Student: How does a binder grip a helical surface where hydrophobic side chains lie among charged ones, many of them acidic? The target is an acyl-CoA-binding protein from Thiomicrorhabdus, and the binder is a nanobody, numbered sequentially rather than by an antibody scheme.

Target: MSTPEPQNLSEALELYNDLYALTSQTQGFPYAEECLLSALYRQATIGDCIGSRPSRKEYFERHKFDVWHELKGMPQEDAEVLFIQELMRVNQELTQTIETTAA

Starting nanobody: QVQLQESGGGLVQAGGSLRLSCAASGSDISTYSMGWYRQAPGKQRELVAHSYRSIVNIYADSVKGRFTISRDNAKNTVYLQMNSLKPEDTAVYYCNAYRASPGGRVDEYWGQGTQVTVSS

A model of the two together, with the target as the first chain:
Amino acid sequence: MSTPEPQNLSEALELYNDLYALTSQTQGFPYAEECLLSALYRQATIGDCIGSRPSRKEYFERHKFDVWHELKGMPQEDAEVLFIQELMRVNQELTQTIETTAA
Amino acid sequence: QVQLQESGGGLVQAGGSLRLSCAASGSDISTYSMGWYRQAPGKQRELVAHSYRSIVNIYADSVKGRFTISRDNAKNTVYLQMNSLKPEDTAVYYCNAYRASPGGRVDEYWGQGTQVTVSS
Repeated sequence: MSTPEPQNLSEALELYNDLYALTSQTQGFPYAEECLLSALYRQATIGDCIGSRPSRKEYFERHKFDVWHELKGMPQEDAEVLFIQELMRVNQELTQTIETTAA
Repeated sequence: QVQLQESGGGLVQAGGSLRLSCAASGSDISTYSMGWYRQAPGKQRELVAHSYRSIVNIYADSVKGRFTISRDNAKNTVYLQMNSLKPEDTAVYYCNAYRASPGGRVDEYWGQGTQVTVSS
């Protein structure tokens, strides 16, 4: 189950969307991984967190915003590198089958 | 397969400090997101602090500026440094480990909990 590493953010987003679709067929995208990846993507594309913090009723959106806010100061290039790295790790974890992997 | 063991809880006066430890065995914590949760009597368990794969830490509003989560990978241990403790911090504190798993599942483990009691 070897996926080539994306060369840029656009290719990485395609992989992210494929994983999101895959997981929607089962239990959905793991919550913590989605929060981290969402924050890194926003930091890479927008930069430091902007806008108003979502209300307490919007629990998931508020949590994603808070994680993004904590990335303040991270250069966009660094956020892109981390996004790709964490996405590849999540891809490995979600798709790795120990007994069938040809090491 | 992962076991988490909390320690460091106890009785402390308001304004004091405690450091909780969560020792992990069975797997390397560097591959997990690690967190601290707490539950006071009659209340729902709530997030205290969460370390997203050592990239970024997030804290509940009620503890920001007072609590710090940290890791020691060599000891396979995560810590919660609790300063300026208040009676409302009284709770059982739980360590949590979380990671994605094949098939869109998650591997999630909890410790047994350690009691923290803050007297006024």

Tutor: It has to cover the hydrophobic patches while finding partners for the charges it buries. All structures and outcomes here come from prediction, with nothing measured in an assay. Each variant is compared with the best design so far.

Student: What happens with methionine in place of the binder's Arg53, in CDR2?

Tutor: Predicted affinity falls sharply. The arginine forms salt bridges with the target's Glu33, Glu86 and Glu93, despite lying near the like-charged Arg89. Methionine is neutral, which probably leaves that acidic cluster unanswered, and the variant has no reliable binding pose.

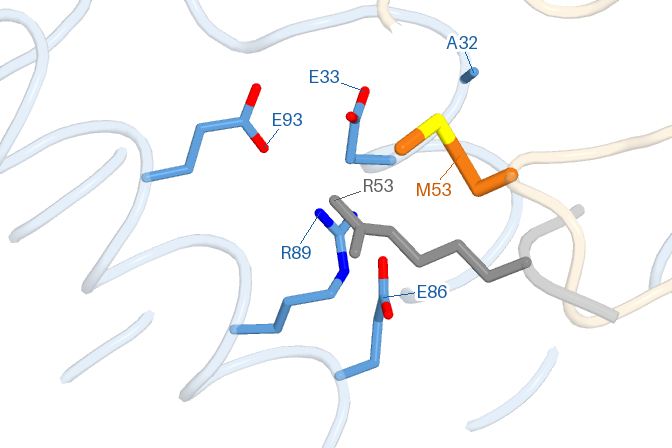
Methionine in place of binder Arg53 near target Glu33, Glu86, Arg89 and Glu93, with the old side chain gray, the new one orange and target residues blue. Each close-up shows one of several predicted models, with close polar atoms joined by dashes; the text follows the consensus of the predictions, so the two can differ.

Student: And valine in place of Ile58, also in CDR2?

Tutor: That ranks far higher and becomes the best design so far. Isoleucine rests against the target's His63, Asp66 and Val67, while valine meets Asp66, Val67 and Glu70. Being a carbon smaller, it may sit more comfortably on this helix.

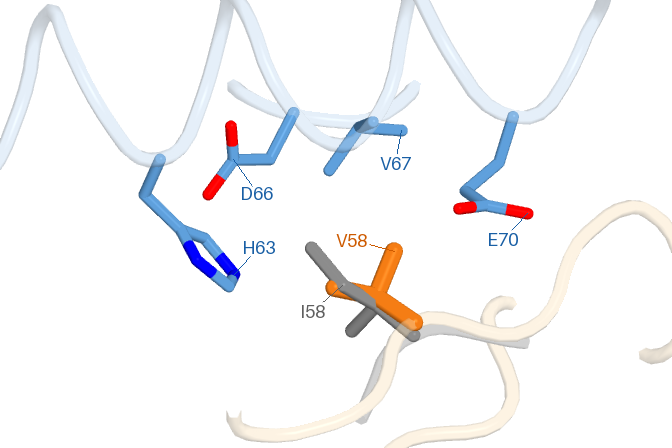
Valine in place of binder Ile58, beside target His63, Asp66, Val67 and Glu70.

Student: What about serine in place of Val106, in CDR3?

Tutor: It is predicted to be very damaging. Valine lies against the target's Pro30, and with serine no convincing complex emerges. A small polar side chain is presumably a poor cover for the proline ring.

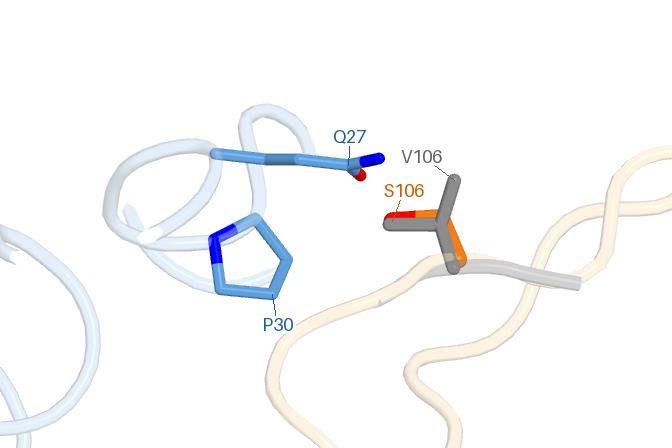
Serine in place of binder Val106, near target Gln27 and Pro30.

Student: In the same loop, phenylalanine in place of Gly103?

Tutor: The variant is predicted to bind much more weakly. Both residues make a backbone-to-backbone hydrogen bond with the target's Leu94, so the contacts don't explain the loss. The loop may need glycine's flexibility.

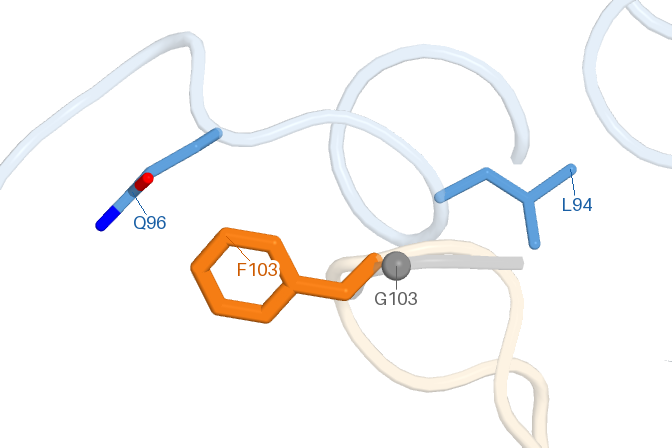
Phenylalanine in place of binder Gly103, near target Leu94 and Gln96.

Student: Suppose we put asparagine in place of the new Val58.

Tutor: It ranks far lower, so valine stays. Where valine packs against the target's Asp66, Val67 and Glu70, asparagine only grazes them and His63. Despite the charged neighbours, this spot seems to reward nonpolar packing.

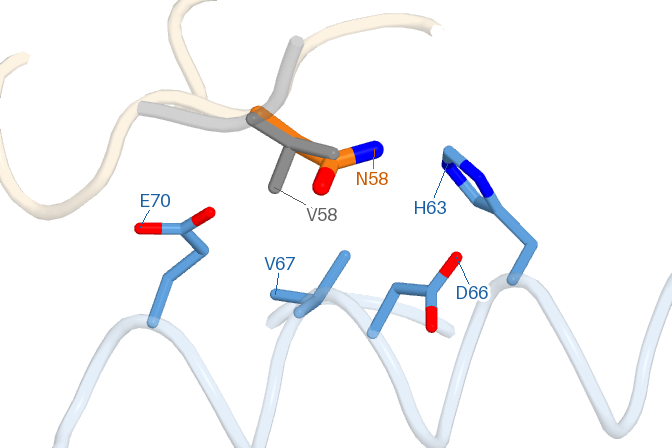
Asparagine in place of binder Val58, beside target His63, Asp66, Val67 and Glu70.

Student: How does methionine in place of Ile55, in CDR2, fare?

Tutor: It is predicted to weaken binding. Isoleucine sits against the target's Leu36, Leu82 and Glu86. With methionine the nanobody takes a different pose, where this residue meets Leu15, Asp18 and Leu19 and its backbone hydrogen-bonds to Asp18. The branched shape may help hold the original arrangement.

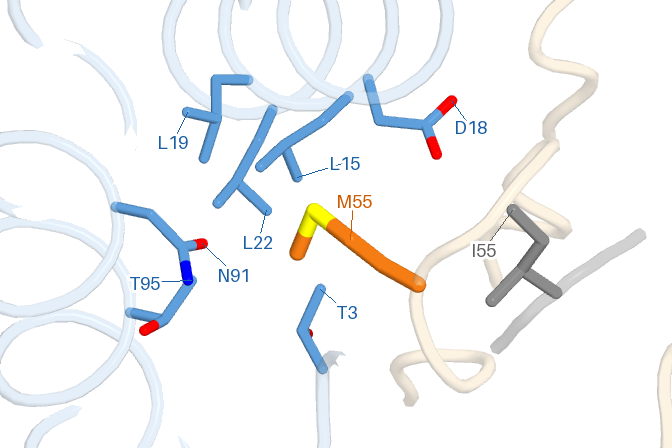
Methionine in place of binder Ile55, with the old binder laid onto the new pose near target Leu15, Asp18 and Leu19.

Student: And tyrosine in place of the binder's Arg53?

Tutor: Predicted affinity drops steeply, and the nanobody cannot be placed with confidence. In the best design so far, arginine pairs with the target's Glu33 and Glu93 and leans on Leu36 and Arg89. Tyrosine offers bulk and a hydroxyl, but apparently neither replaces the charge.

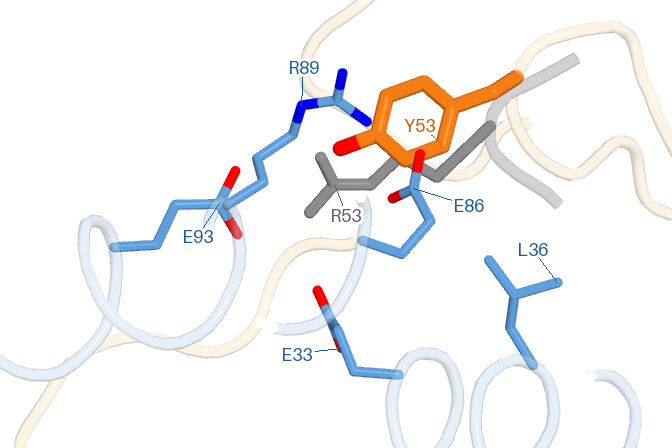
Tyrosine in place of binder Arg53, laid onto the earlier pose near target Glu33, Leu36, Glu86, Arg89 and Glu93.

Student: In CDR1, what about threonine in place of Ser33?

Tutor: That is predicted to be advantageous, and it joins Val58 in the best design so far. Serine hardly reaches the target's Ala32, whereas threonine packs against it, probably through its extra methyl group. The gain comes even though the binder's Arg53 loses contact with target Leu36.

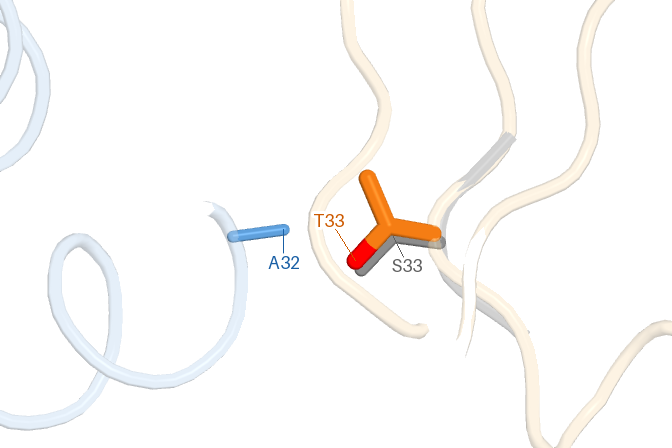
Threonine in place of binder Ser33, beside target Ala32.

Student: And serine in place of the binder's Thr31, nearby?

Tutor: It is predicted to be tolerated, with little change, and is not carried forward. Either residue only brushes the target's Glu93, so the methyl seems to matter little here. Elsewhere, binder Arg53 regains target Leu36, while binder Pro102 loses target Ile98.

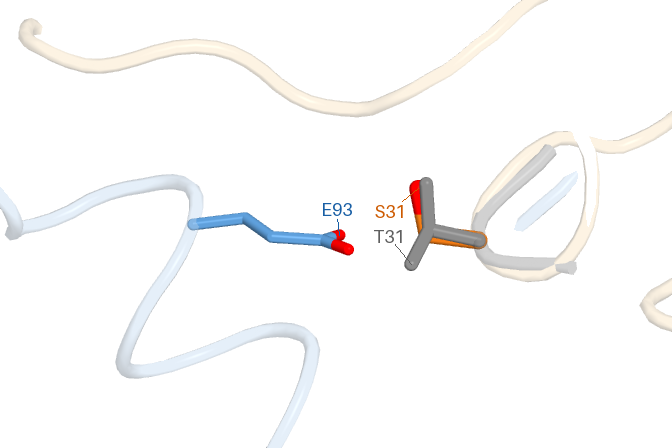
Serine in place of binder Thr31, near target Glu93.

Student: What does proline in place of Tyr52, in CDR2, do?

Tutor: It is predicted to weaken binding greatly, leaving no dependable pose. Tyrosine covers a hydrophobic patch made of the target's Ala32, Cys35, Leu36 and Val67. Proline lacks that broad ring and may also distort the backbone next to the binder's Arg53.

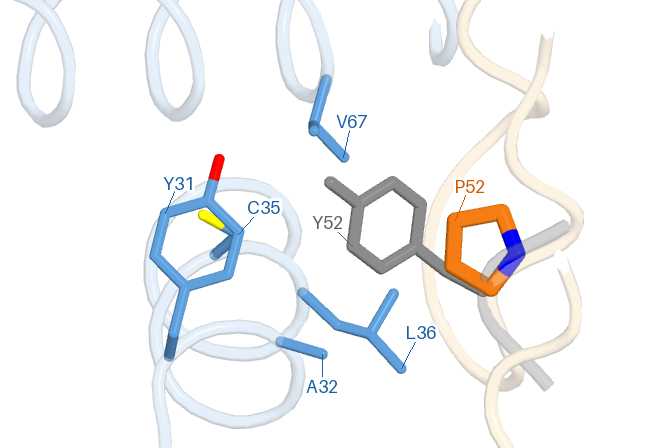
Proline in place of binder Tyr52, laid onto the earlier pose near target Ala32, Cys35, Leu36 and Val67.

Student: What about leucine in place of Gly104, in CDR3?

Tutor: It ranks about the same, so glycine is kept. Glycine skims the target's Thr26, Gln27, Gly28 and Leu94. Leucine packs against Leu22, Thr26 and Leu94, with backbone hydrogen bonds to the latter two. Binder Val106 also gains a backbone hydrogen bond to target Gln27, while binder Ala100 stops packing against target Glu33. Added contacts need not raise predicted affinity.

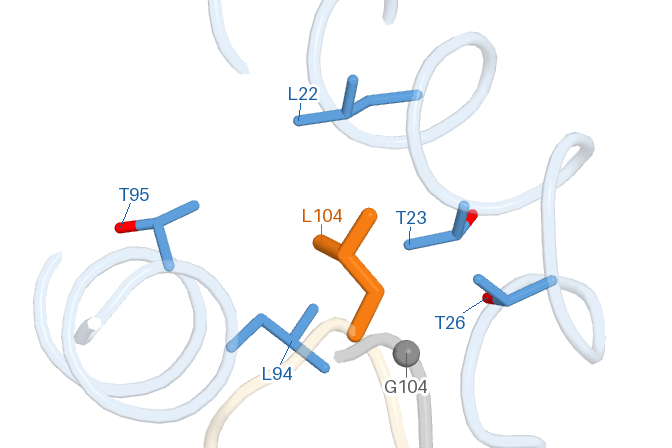
Leucine in place of binder Gly104, near target Leu22, Thr26 and Leu94.

Student: And aspartate in place of the binder's Arg53?

Tutor: The variant ranks far lower and finds no credible pose. A negative charge replaces the positive one that bridges the target's Glu33, Glu86 and Glu93, likely turning attraction into repulsion.

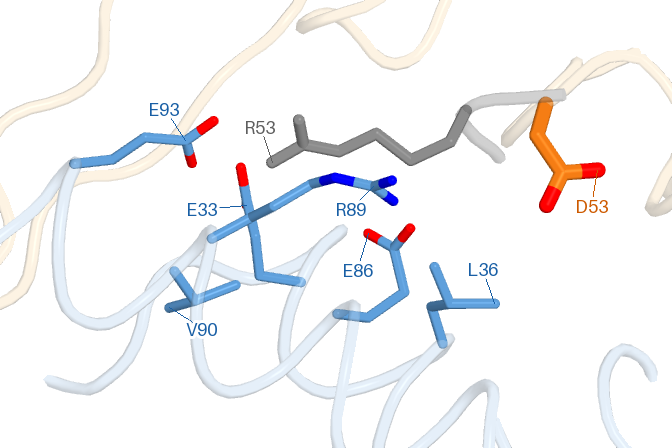
Aspartate in place of binder Arg53, laid onto the earlier pose near target Glu33, Glu86, Arg89 and Glu93.

Student: How about histidine in place of Tyr98, in CDR3?

Tutor: Predicted affinity falls. Tyrosine lies along the target's Pro30, Tyr31 and Ala32 and hydrogen-bonds to the backbone of Tyr31. Histidine keeps only Ala32, suggesting that the smaller ring cannot span this stretch. Binder Pro102 also loses target Ile98.

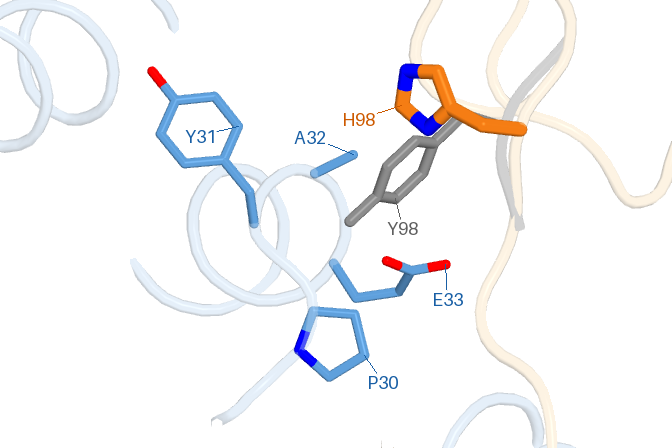
Histidine in place of binder Tyr98, beside target Pro30, Tyr31 and Ala32.

Student: And serine in place of that same Tyr98?

Tutor: This is also predicted to bind more weakly. Serine scarcely touches the target's Ala32, and tyrosine's packing and hydrogen bond are gone. A hydroxyl seems of little use without the ring that carries it to the target.

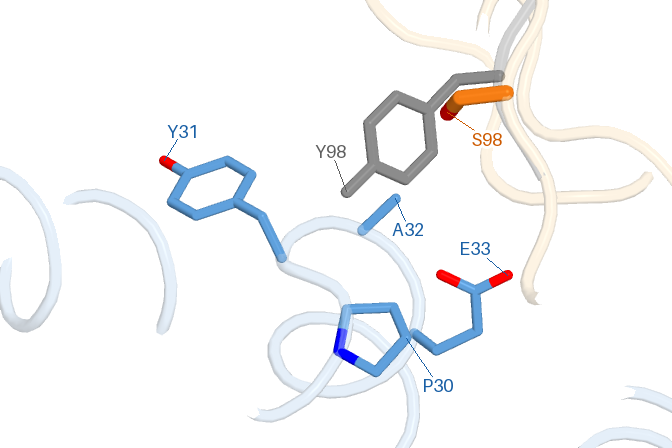
Serine in place of binder Tyr98, beside target Pro30, Tyr31 and Ala32.

Student: What happens with leucine in place of Ala100, in CDR3?

Tutor: It ranks lower. Alanine nestles against the target's Pro30, Glu33 and Leu94, with a backbone hydrogen bond to Glu33. Leucine adds Val90 and Glu93 but loses that bond. Binder Tyr98 gains a hydrogen bond to target Glu33, and binder Pro102 and Gly103 pick up Glu93. Meanwhile binder Val58, Tyr98 and Arg99 lose their packing on target Asp66, Pro30 and Glu93, respectively. The extra bulk appears to unsettle the wider interface.

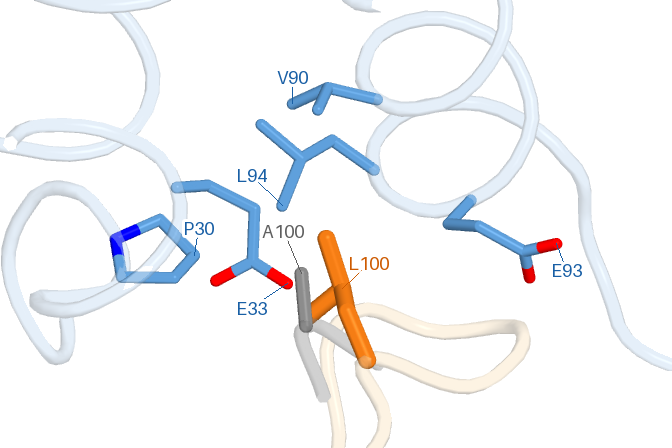
Leucine in place of binder Ala100, among target Pro30, Glu33, Val90, Glu93 and Leu94.

Student: And isoleucine in place of Val58, now that the binder carries Thr33?

Tutor: The mutation is predicted to be damaging, so valine remains. Isoleucine keeps the target's Val67 and Glu70 but trades Asp66 for His63, and binder Arg53 regains target Leu36. The smaller residue again seems the better fit.

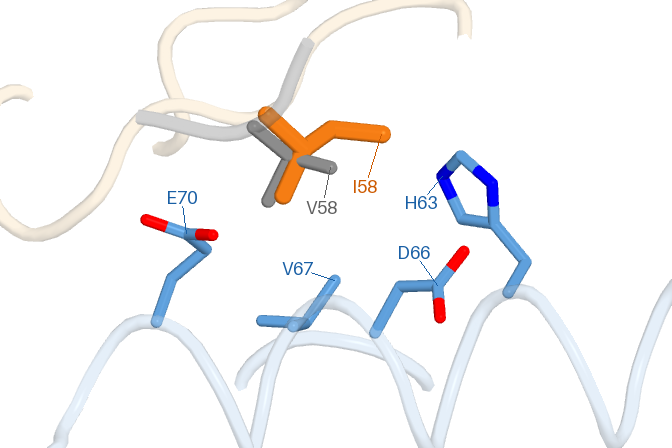
Isoleucine in place of binder Val58, beside target His63, Asp66, Val67 and Glu70.

Student: What about lysine in place of the binder's Arg53?

Tutor: Predicted affinity falls a long way, with no trustworthy pose. Lysine keeps the positive charge, so charge alone looks insufficient. Arginine's longer reach and flat guanidinium group probably let it engage the target's Glu33, Glu86 and Glu93 together.

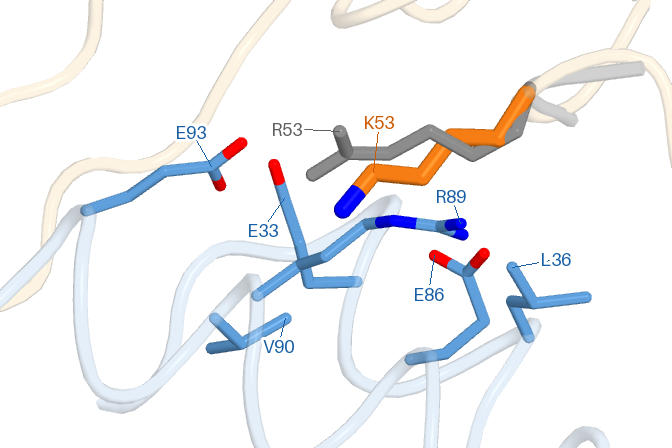
Lysine in place of binder Arg53, laid onto the earlier pose near target Glu33, Glu86, Arg89 and Glu93.

Student: Which design is best overall?

Tutor: The one with threonine in place of Ser33 and valine in place of Ile58. It is predicted to bind far more tightly than the start, with a confidently modelled interface.

Final nanobody: QVQLQESGGGLVQAGGSLRLSCAASGSDISTYTMGWYRQAPGKQRELVAHSYRSIVNVYADSVKGRFTISRDNAKNTVYLQMNSLKPEDTAVYYCNAYRASPGGRVDEYWGQGTQVTVSS

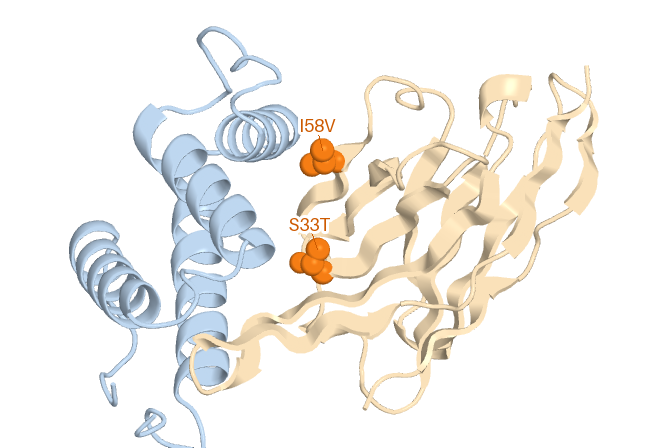
The final complex, with the target pale blue, the binder pale orange and the side chains that differ from the start as orange spheres.

Student: So what does this target want from a binder?

Tutor: The predictions favor arginine at binder position 53, facing the target's glutamate cluster. Around it they favor fitted hydrophobic contacts: Tyr52 over the target's Leu36 patch, branched Ile55 beside it, compact Val58 on target Val67, and Thr33 against target Ala32. In CDR3, they favor Tyr98, small Ala100 and nonpolar Val106 around target Pro30, with glycine at 103. Binder positions 31 and 104 look more forgiving.

They argue against replacing the binder's Arg53, even with lysine, shrinking either interface tyrosine, putting small polar residues at 58 or 106, or adding bulk at 58, 100 or 103. The predicted gains here come from adjusting side chains by a single carbon while keeping the arginine and tyrosines in place.